Mutating a helical minibinder against an SgcJ/EcaC family oxidoreductase

The target was an SgcJ/EcaC family oxidoreductase from Rhodobacterales, possibly one domain of it: MNRICRTALAAAVVLQAATPVLADTGEMEAAQARWEAAFAAGDGAAAAADVFTEDARLLPPGAPVVEGREAIAAYWQGGWDAGVKDLKLGLIAVDRPSDDTMIETGTWTVTVPTEDGSTMEVSGKALVIWKKEADGVWRMAQDMWNGDS

The starting design was a 92-residue minibinder: MRREEVLEEMARKAVEFVEKEFDEILALIAEKKLSKEDVKKKKKRLYKAGKSFIGMLDFIASLSNDDKFYDQIKYLIKKYKKKFEKILKEVE

Co-folded model of the target and the binder:
């Protein structure tokens, strides 16, 4: 009797501790939606100002670090000018080391144009550090990604 | 159908675009029918096209995991930076 009750109580405590992490995804999903919308708008200067911190860094595969809003604006504008579209973000996990920091482990897909006028989906994963700035807006401070294959 | 084949075609189209842009500007300069303001506008357009081209190629590379493709993109960037610098000297 008493051993079964204590075991069940310990299991309940462990389950409750895991629940708060899942409940925190709403802010991350809203921030992801803002980035998806900025991606769809295709304006590099606006995206760099609205969705990235002033001293943000991009860590793309196969290339040097992209630092600061001017360079970041040019980077994304280049991709949109090349026809990359349809960013869709997925969420694997979010960690909250503080009230103003979220660490995203996420997935992404984009489409690229093909020669025959159709599109191809490209997918990957990302590690993103988000900061809540003084205006209450979550912006990307560091964005590292690579493809799935 | 391969991802890198699609990405290579995107890079080829970016090269074609920037070459056409360079050729148009050079042809207009060779005709000597541009005002001082037109030359300034063409130089600004040339700078913008060059930065956009580099951004295009870096972004295209970021969609790949292939080191040989990264090397191809770096080579294209280096080649066209040199061509861009040469063209800027000719419009002076």
């Amino acid at each position: 009797m008493n051993r079964i009750c204590r075991t069940a109580l310990a299991a309940a405590v462990v389950l409750q501790a895991a629940t708060p992490v899942l409940a925190d995804t709403g802010e991350m999903e809203a921030a992801q939606a803002r980035w998806e919308a900025a991606f769809a708008a295709g304006d590099g200067a606006a995206a760099a100002a609205d969705v990235f911190t002033e001293d943000a860094r991009l860590l793309p595969p196969g290339a040097p670090v992209v630092e600061g809003r001017e360079a970041i604006a040019a980077y994304w504008q280049g991709g949109w000018d090349a026809g990359v579209k349809d960013l869709k973000l997925g969420l694997i996990a979010v960690d909250r080391p503080s009230d103003d920091t979220m660490i995203e482990t996420g997935t992404w897909t984009v489409t690229v144009p093909t020669e025959d006028g159709s599109t191809m989906e490209v997918s990957g994963k990302a590690l993103v550090i988000w900061k809540k700035e003084a205006d209450g807006v979550w912006r990307m401070a560091q964005d590292m990604w690579n493809g799935d294959s | 159908m391969r991802r890198e084949e699609v990405l290579e075609e995107m890079a080829r189209k970016a090269v074609e675009f920037v070459e056409k842009e360079f050729d148009e500007i050079l042809a207009l300069i060779a005709e000597k029918k541009l005002s001082k303001e037109d030359v300034k506008k063409k130089k600004k357009r040339l700078y913008k096209a060059g930065k956009s081209f580099i951004g295009m190629l870096d972004f295209i590379a970021s969609l790949s995991n292939d080191d040989k493709f990264y090397d191809q993109i770096k080579y294209l960037i280096k080649k066209y930076k040199k061509k861009f610098e040469k063209i800027l000297k000719e419009v002076e």

Every structure and outcome described here was computed, and none was measured.

The binder's first helix laid Arg3, Val6 and Met10 across a target surface that included Val112, Pro113, Thr114, Met120 and Val122, while its Glu9 sat near the like-charged target Glu115. From the second helix, Phe59 nestled among target Phe39, Tyr75, Trp76, Gly79 and Val84. Binder Met56 and Ile60 met target Ala82, and binder Leu63 reached target Trp108 and Val122. In the following loop, binder Asn65 hydrogen-bonded to the backbone of target Gly147 and Ser149. Each mutant was made from, and compared with, the best design so far, called the parent.

1. R3K was predicted to strengthen binding and became the parent. Like arginine, lysine at this first-helix position lay against target Met120 and Val122 and hydrogen-bonded to the backbone of target Ser149. The unchanged contacts did not explain the gain.

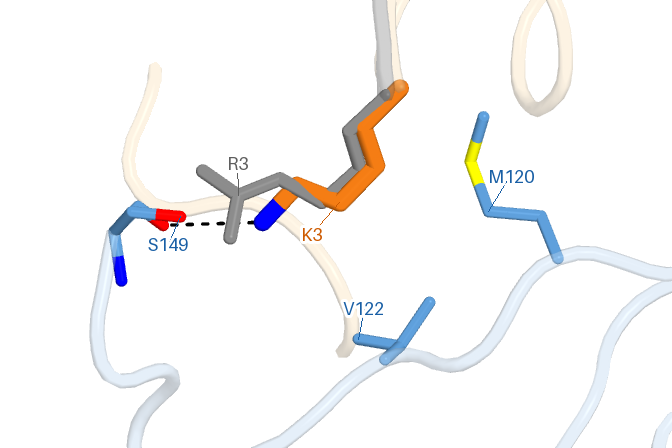
R3K beside target Met120, Val122 and Ser149, with the old side chain gray, the new one orange and target residues blue. Only one of the repeated predictions is pictured each time, with dashes for its possible hydrogen bonds; the text goes by what most predictions agree on, which may be fewer bonds.

2. With R2T, predicted binding was weaker, so Arg2 stayed. Either residue in this N-terminal loop only grazed target Met120. However, the neighbouring binder Lys3 lost its contact with that methionine, suggesting an indirect effect on the start of the helix.

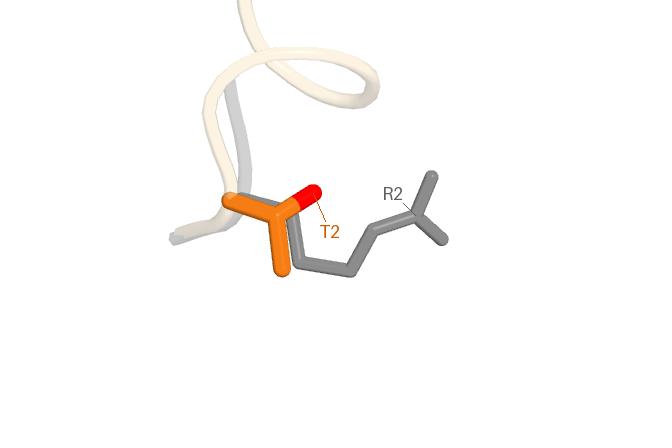
R2T, with no target residue close enough to draw.

3. E92Q gave a far lower predicted affinity and was dropped. Neither glutamate nor glutamine at the binder's C-terminus touched the target consistently, so the contacts offered no explanation.

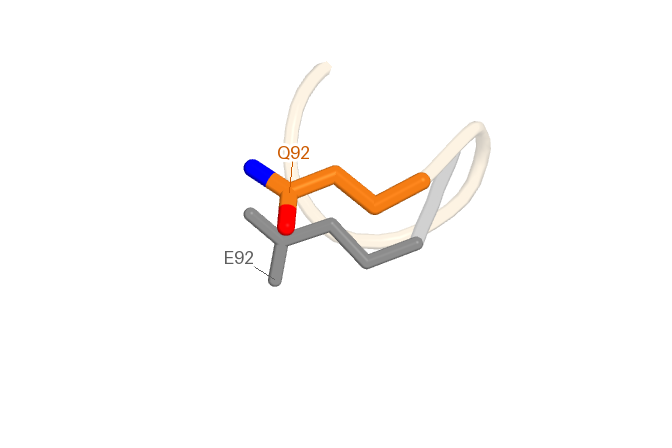
E92Q, with no target residue within drawing range.

4. S52K/A61Q was expected to enhance affinity, and both second-helix mutations were carried forward. Binder Ser52 had hydrogen-bonded to target Asp81, whereas lysine rested against it, bringing a positive charge near the acid. Binder Ala61 had only brushed target Pro61, but the longer glutamine hydrogen-bonded to the backbone of target Gly62. Either change could have supplied the gain.

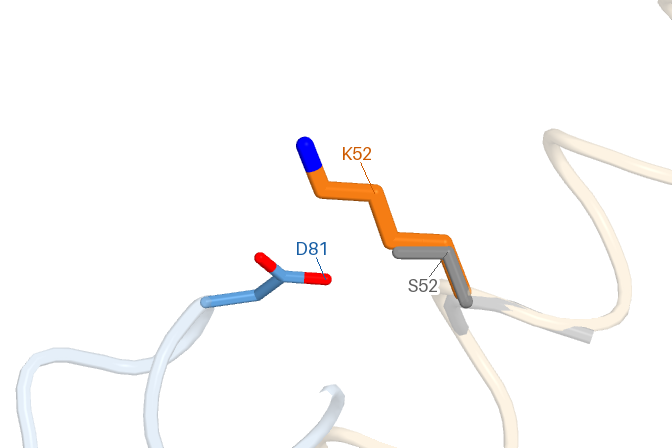
S52K beside target Asp81.

5. F59I was predicted to weaken binding greatly, and the parent stood. Isoleucine still touched target Tyr75, Trp76 and Gly79 but no longer reached Val84, and binder Gln61 lost its hydrogen bond to target Gly62. The smaller, branched side chain probably filled this aromatic-lined site less well than a flat ring.

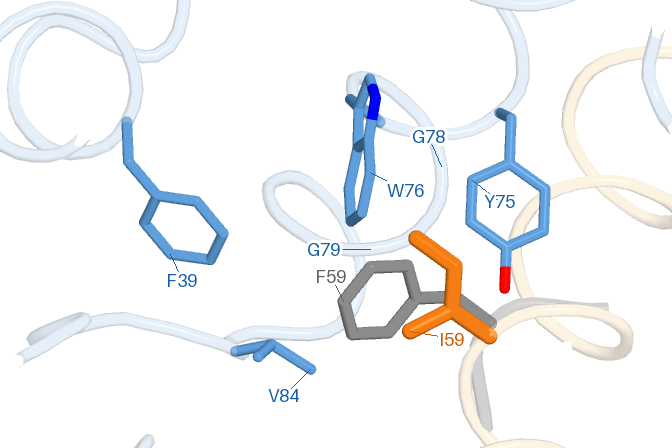
F59I among target Phe39, Tyr75, Trp76, Gly78, Gly79 and Val84.

6. For K3M/K52Q, predicted binding was much weaker, and both lysines stayed. Binder Met3 kept the nonpolar contacts with target Met120 and Val122 but lost the hydrogen bonding to target Ser149. Binder Gln52 still lay against target Asp81, now without a complementary charge. Each mutation removed an amino group from the interface, and their effects could not be separated.

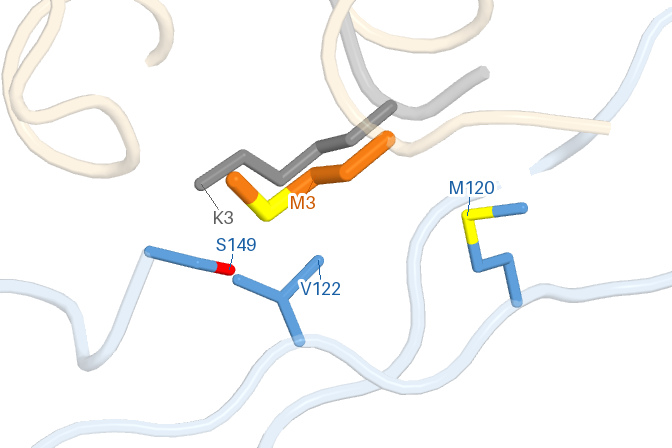
K3M with target Met120, Val122 and Ser149.

7. F59W/S64H was expected to reduce affinity sharply and was discarded. The mutant could not be placed reliably on the target, leaving its contacts unknown. In the parent, Phe59 sat against target Tyr75 and Trp76, while loop residue Ser64 skimmed target Pro61 and Ser149. Both replacements were larger, so crowding at either site was plausible.

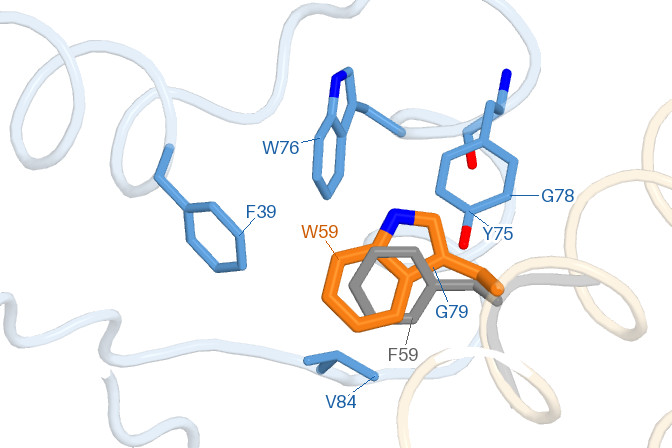
F59W with target Phe39, Tyr75, Trp76, Gly78, Gly79 and Val84.

8. With M10F/D58N, predicted affinity was far lower, and neither mutation was kept. In the first helix, Phe10 retained methionine's contacts with target Ala82, Val112 and Pro113 and added Gly83 and Val84. In the second, Asn58 stayed against target Tyr75 and added Ala63. Among other gains, binder Lys52 formed a salt bridge with target Asp81, yet binder Met56 and Ile60 lost touch with target Asp81 and Ala82, respectively. Disturbed seating of the second helix may have outweighed the new contacts.

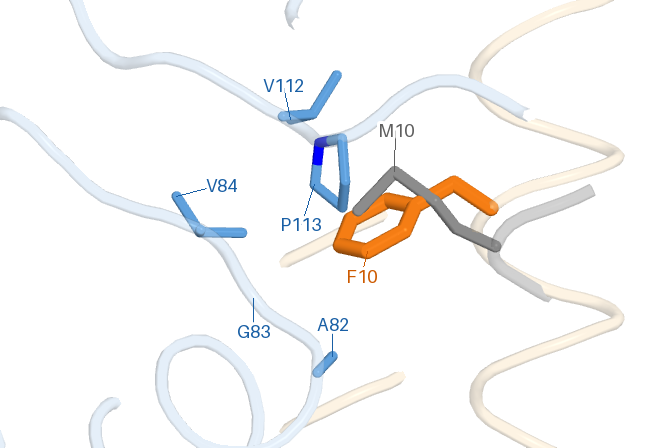
M10F with target Ala82, Gly83, Val84, Val112 and Pro113.

9. F59W/Q61S left predicted binding about the same, and the parent was retained. Tryptophan kept phenylalanine's contacts, touched target Gly78 and hydrogen-bonded to the backbone of target Tyr75. Binder Ser61 lost glutamine's bond to the target Gly62 backbone, but binder Tyr70 formed one there instead. Binder Ser62 also lost its bond to target Tyr75. Tryptophan could evidently fit in this setting, which cast suspicion on S64H in mutant 7, although Q61S might have helped accommodate the larger ring.

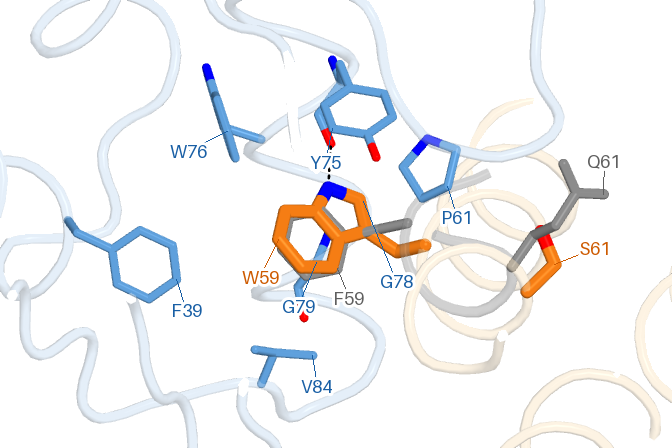
F59W/Q61S with target residues including Pro61, Tyr75, Trp76 and Val84.

10. D58L/S62L made predicted binding far weaker and was set aside. No dependable bound arrangement emerged. In the parent's second helix, Asp58 leaned on target Tyr75, while Ser62 hydrogen-bonded to that tyrosine and fitted against target Pro61 and Trp145. Leucine at position 62 removed the hydroxyl and added bulk, a possible cause, though losing the aspartate could also have mattered.

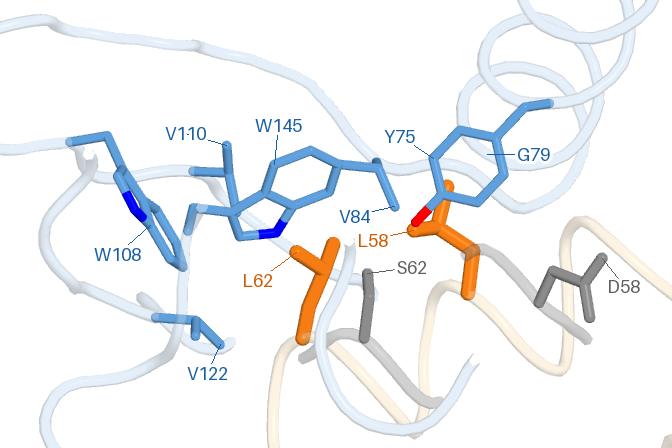
D58L/S62L with target residues including Tyr75, Trp108 and Trp145.

11. K52L lowered predicted affinity, so lysine remained. Leucine preserved the contact with target Asp81 and added one with target Gln77, but both partners were polar. This single mutation suggested that a positive charge near the aspartate was worth more than extra nonpolar contact.

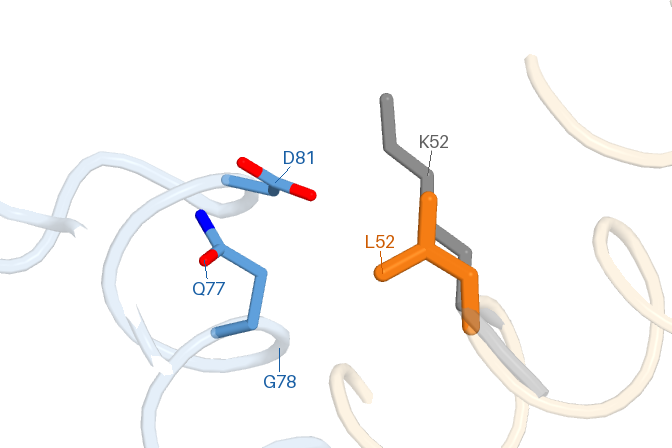
K52L beside target Gln77, Gly78 and Asp81.

12. With E9S/G55S, predicted binding was stronger, and this mutant became the parent. In the first helix, Ser9 replaced a like-charge pairing with target Glu115 by a hydrogen bond. In the second, Gly55 had made only glancing contact with the target helix, whereas serine hydrogen-bonded to the backbone of target Ala74. Relief of repulsion and the new bonds were all plausible contributors, but neither mutation was tested alone.

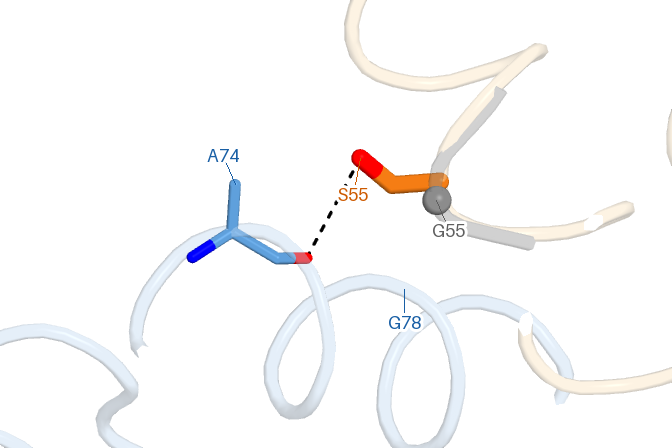
G55S beside target Ala74 and Gly78.

13. I60R was predicted to weaken binding severely and was not kept. Binder Ile60, in the second helix, had rested on target Ala82, and the mutant gave no trustworthy placement for comparison. A long, charged side chain was probably a poor match for this small nonpolar patch.

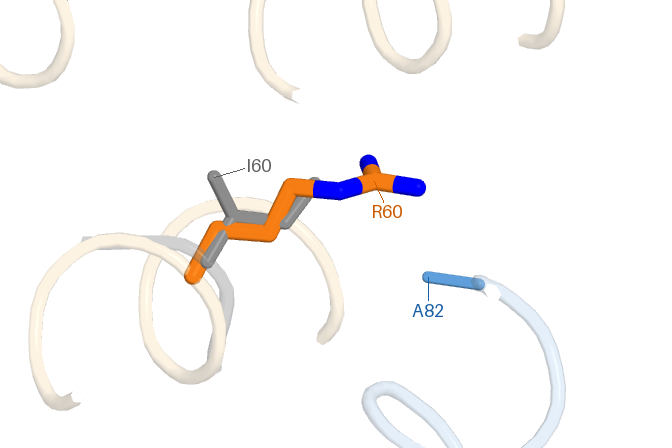
I60R beside target Ala82.

14. After R12Q, predicted affinity was essentially unchanged, and the parent stood. Arg12, in the binder's first helix, had formed a salt bridge with target Glu115, while glutamine made no lasting contact. The bridge apparently contributed little, as often happens when water competes for charged groups.

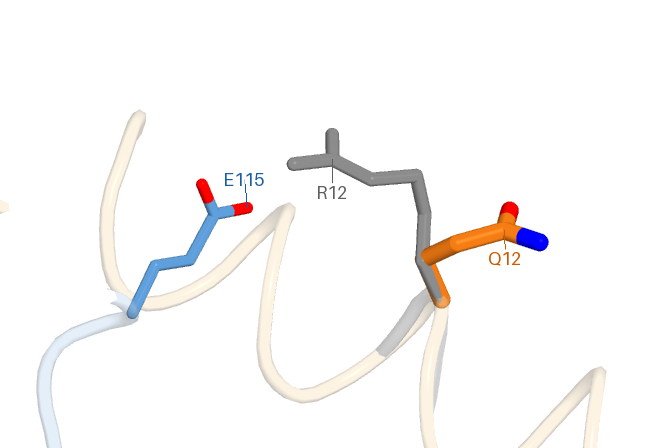
R12Q near target Glu115.

15. K52F/K74E was expected to reduce affinity and was dropped. Binder Phe52 spread over target Gln77, Gly78 and Asp81, while position 74, in the third helix, had no steady target contact before or after. Binder Lys3 and Asn65 gained hydrogen bonds to target Ser149, and binder Val6 reached target Val112, but binder Gln61 lost its bond to target Gly62. The result echoed K52L, although the charge reversal at position 74 could have contributed.

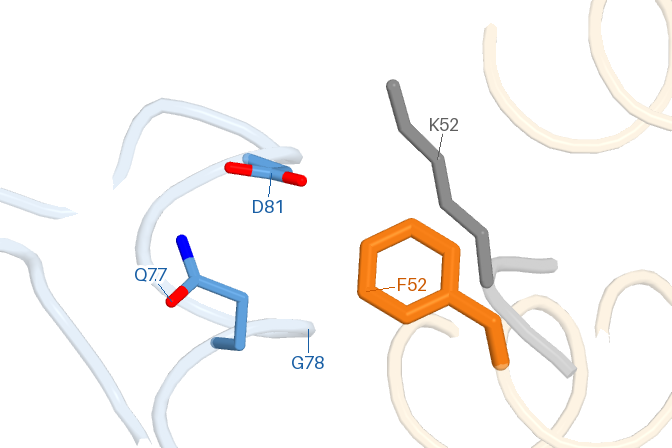
K52F beside target Gln77, Gly78 and Asp81.

The best design overall was mutant 12, carrying R3K/E9S/S52K/G55S/A61Q. Its predicted binding was far stronger than that of the starting design, and its interface was modelled with confidence.

Final sequence: MRKEEVLESMARKAVEFVEKEFDEILALIAEKKLSKEDVKKKKKRLYKAGKKFISMLDFIQSLSNDDKFYDQIKYLIKKYKKKFEKILKEVE

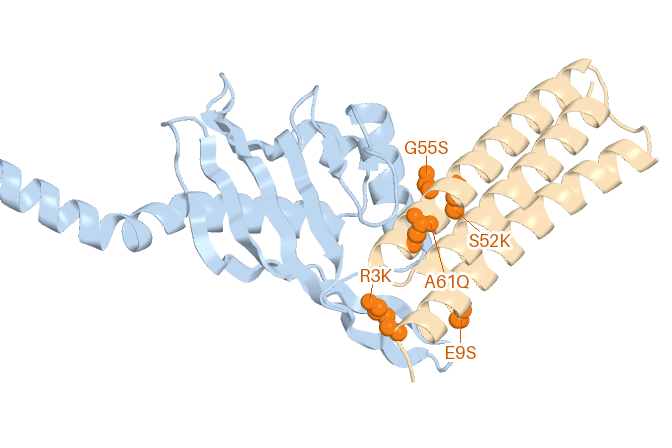
The final complex, with the target pale blue, the binder pale orange and the side chains that differ from the start as orange spheres.

Against this target, the predictions favored a nonpolar core on the binder's second helix. They preferred an aromatic ring at position 59, against target Tyr75, Trp76 and Val84, and isoleucine over arginine at position 60, against target Ala82. Binder Val6, Met10, Met56 and Leu63 completed the nonpolar surface, and binder Asn65 bonded to the target backbone, though none of these was probed alone.

Around that core, the favored binder residues were polar: Lys3 reaching target Ser149, Lys52 beside target Asp81, and Ser9 beside target Glu115. Binder Ser55, Gln61 and Ser62 supplied hydrogen bonds to target Ala74, Gly62 and Tyr75, respectively. Support for the serines and the glutamine came only from paired mutations.

The predictions disfavored isoleucine at binder position 59, hydrophobic residues at 52, and the terminal mutations R2T and E92Q, despite how little the termini touched the target. Pairs that added bulk at position 10, 62 or 64 also fared poorly. Overall, they favored side chains matched in shape and charge over those that simply touched more of the target.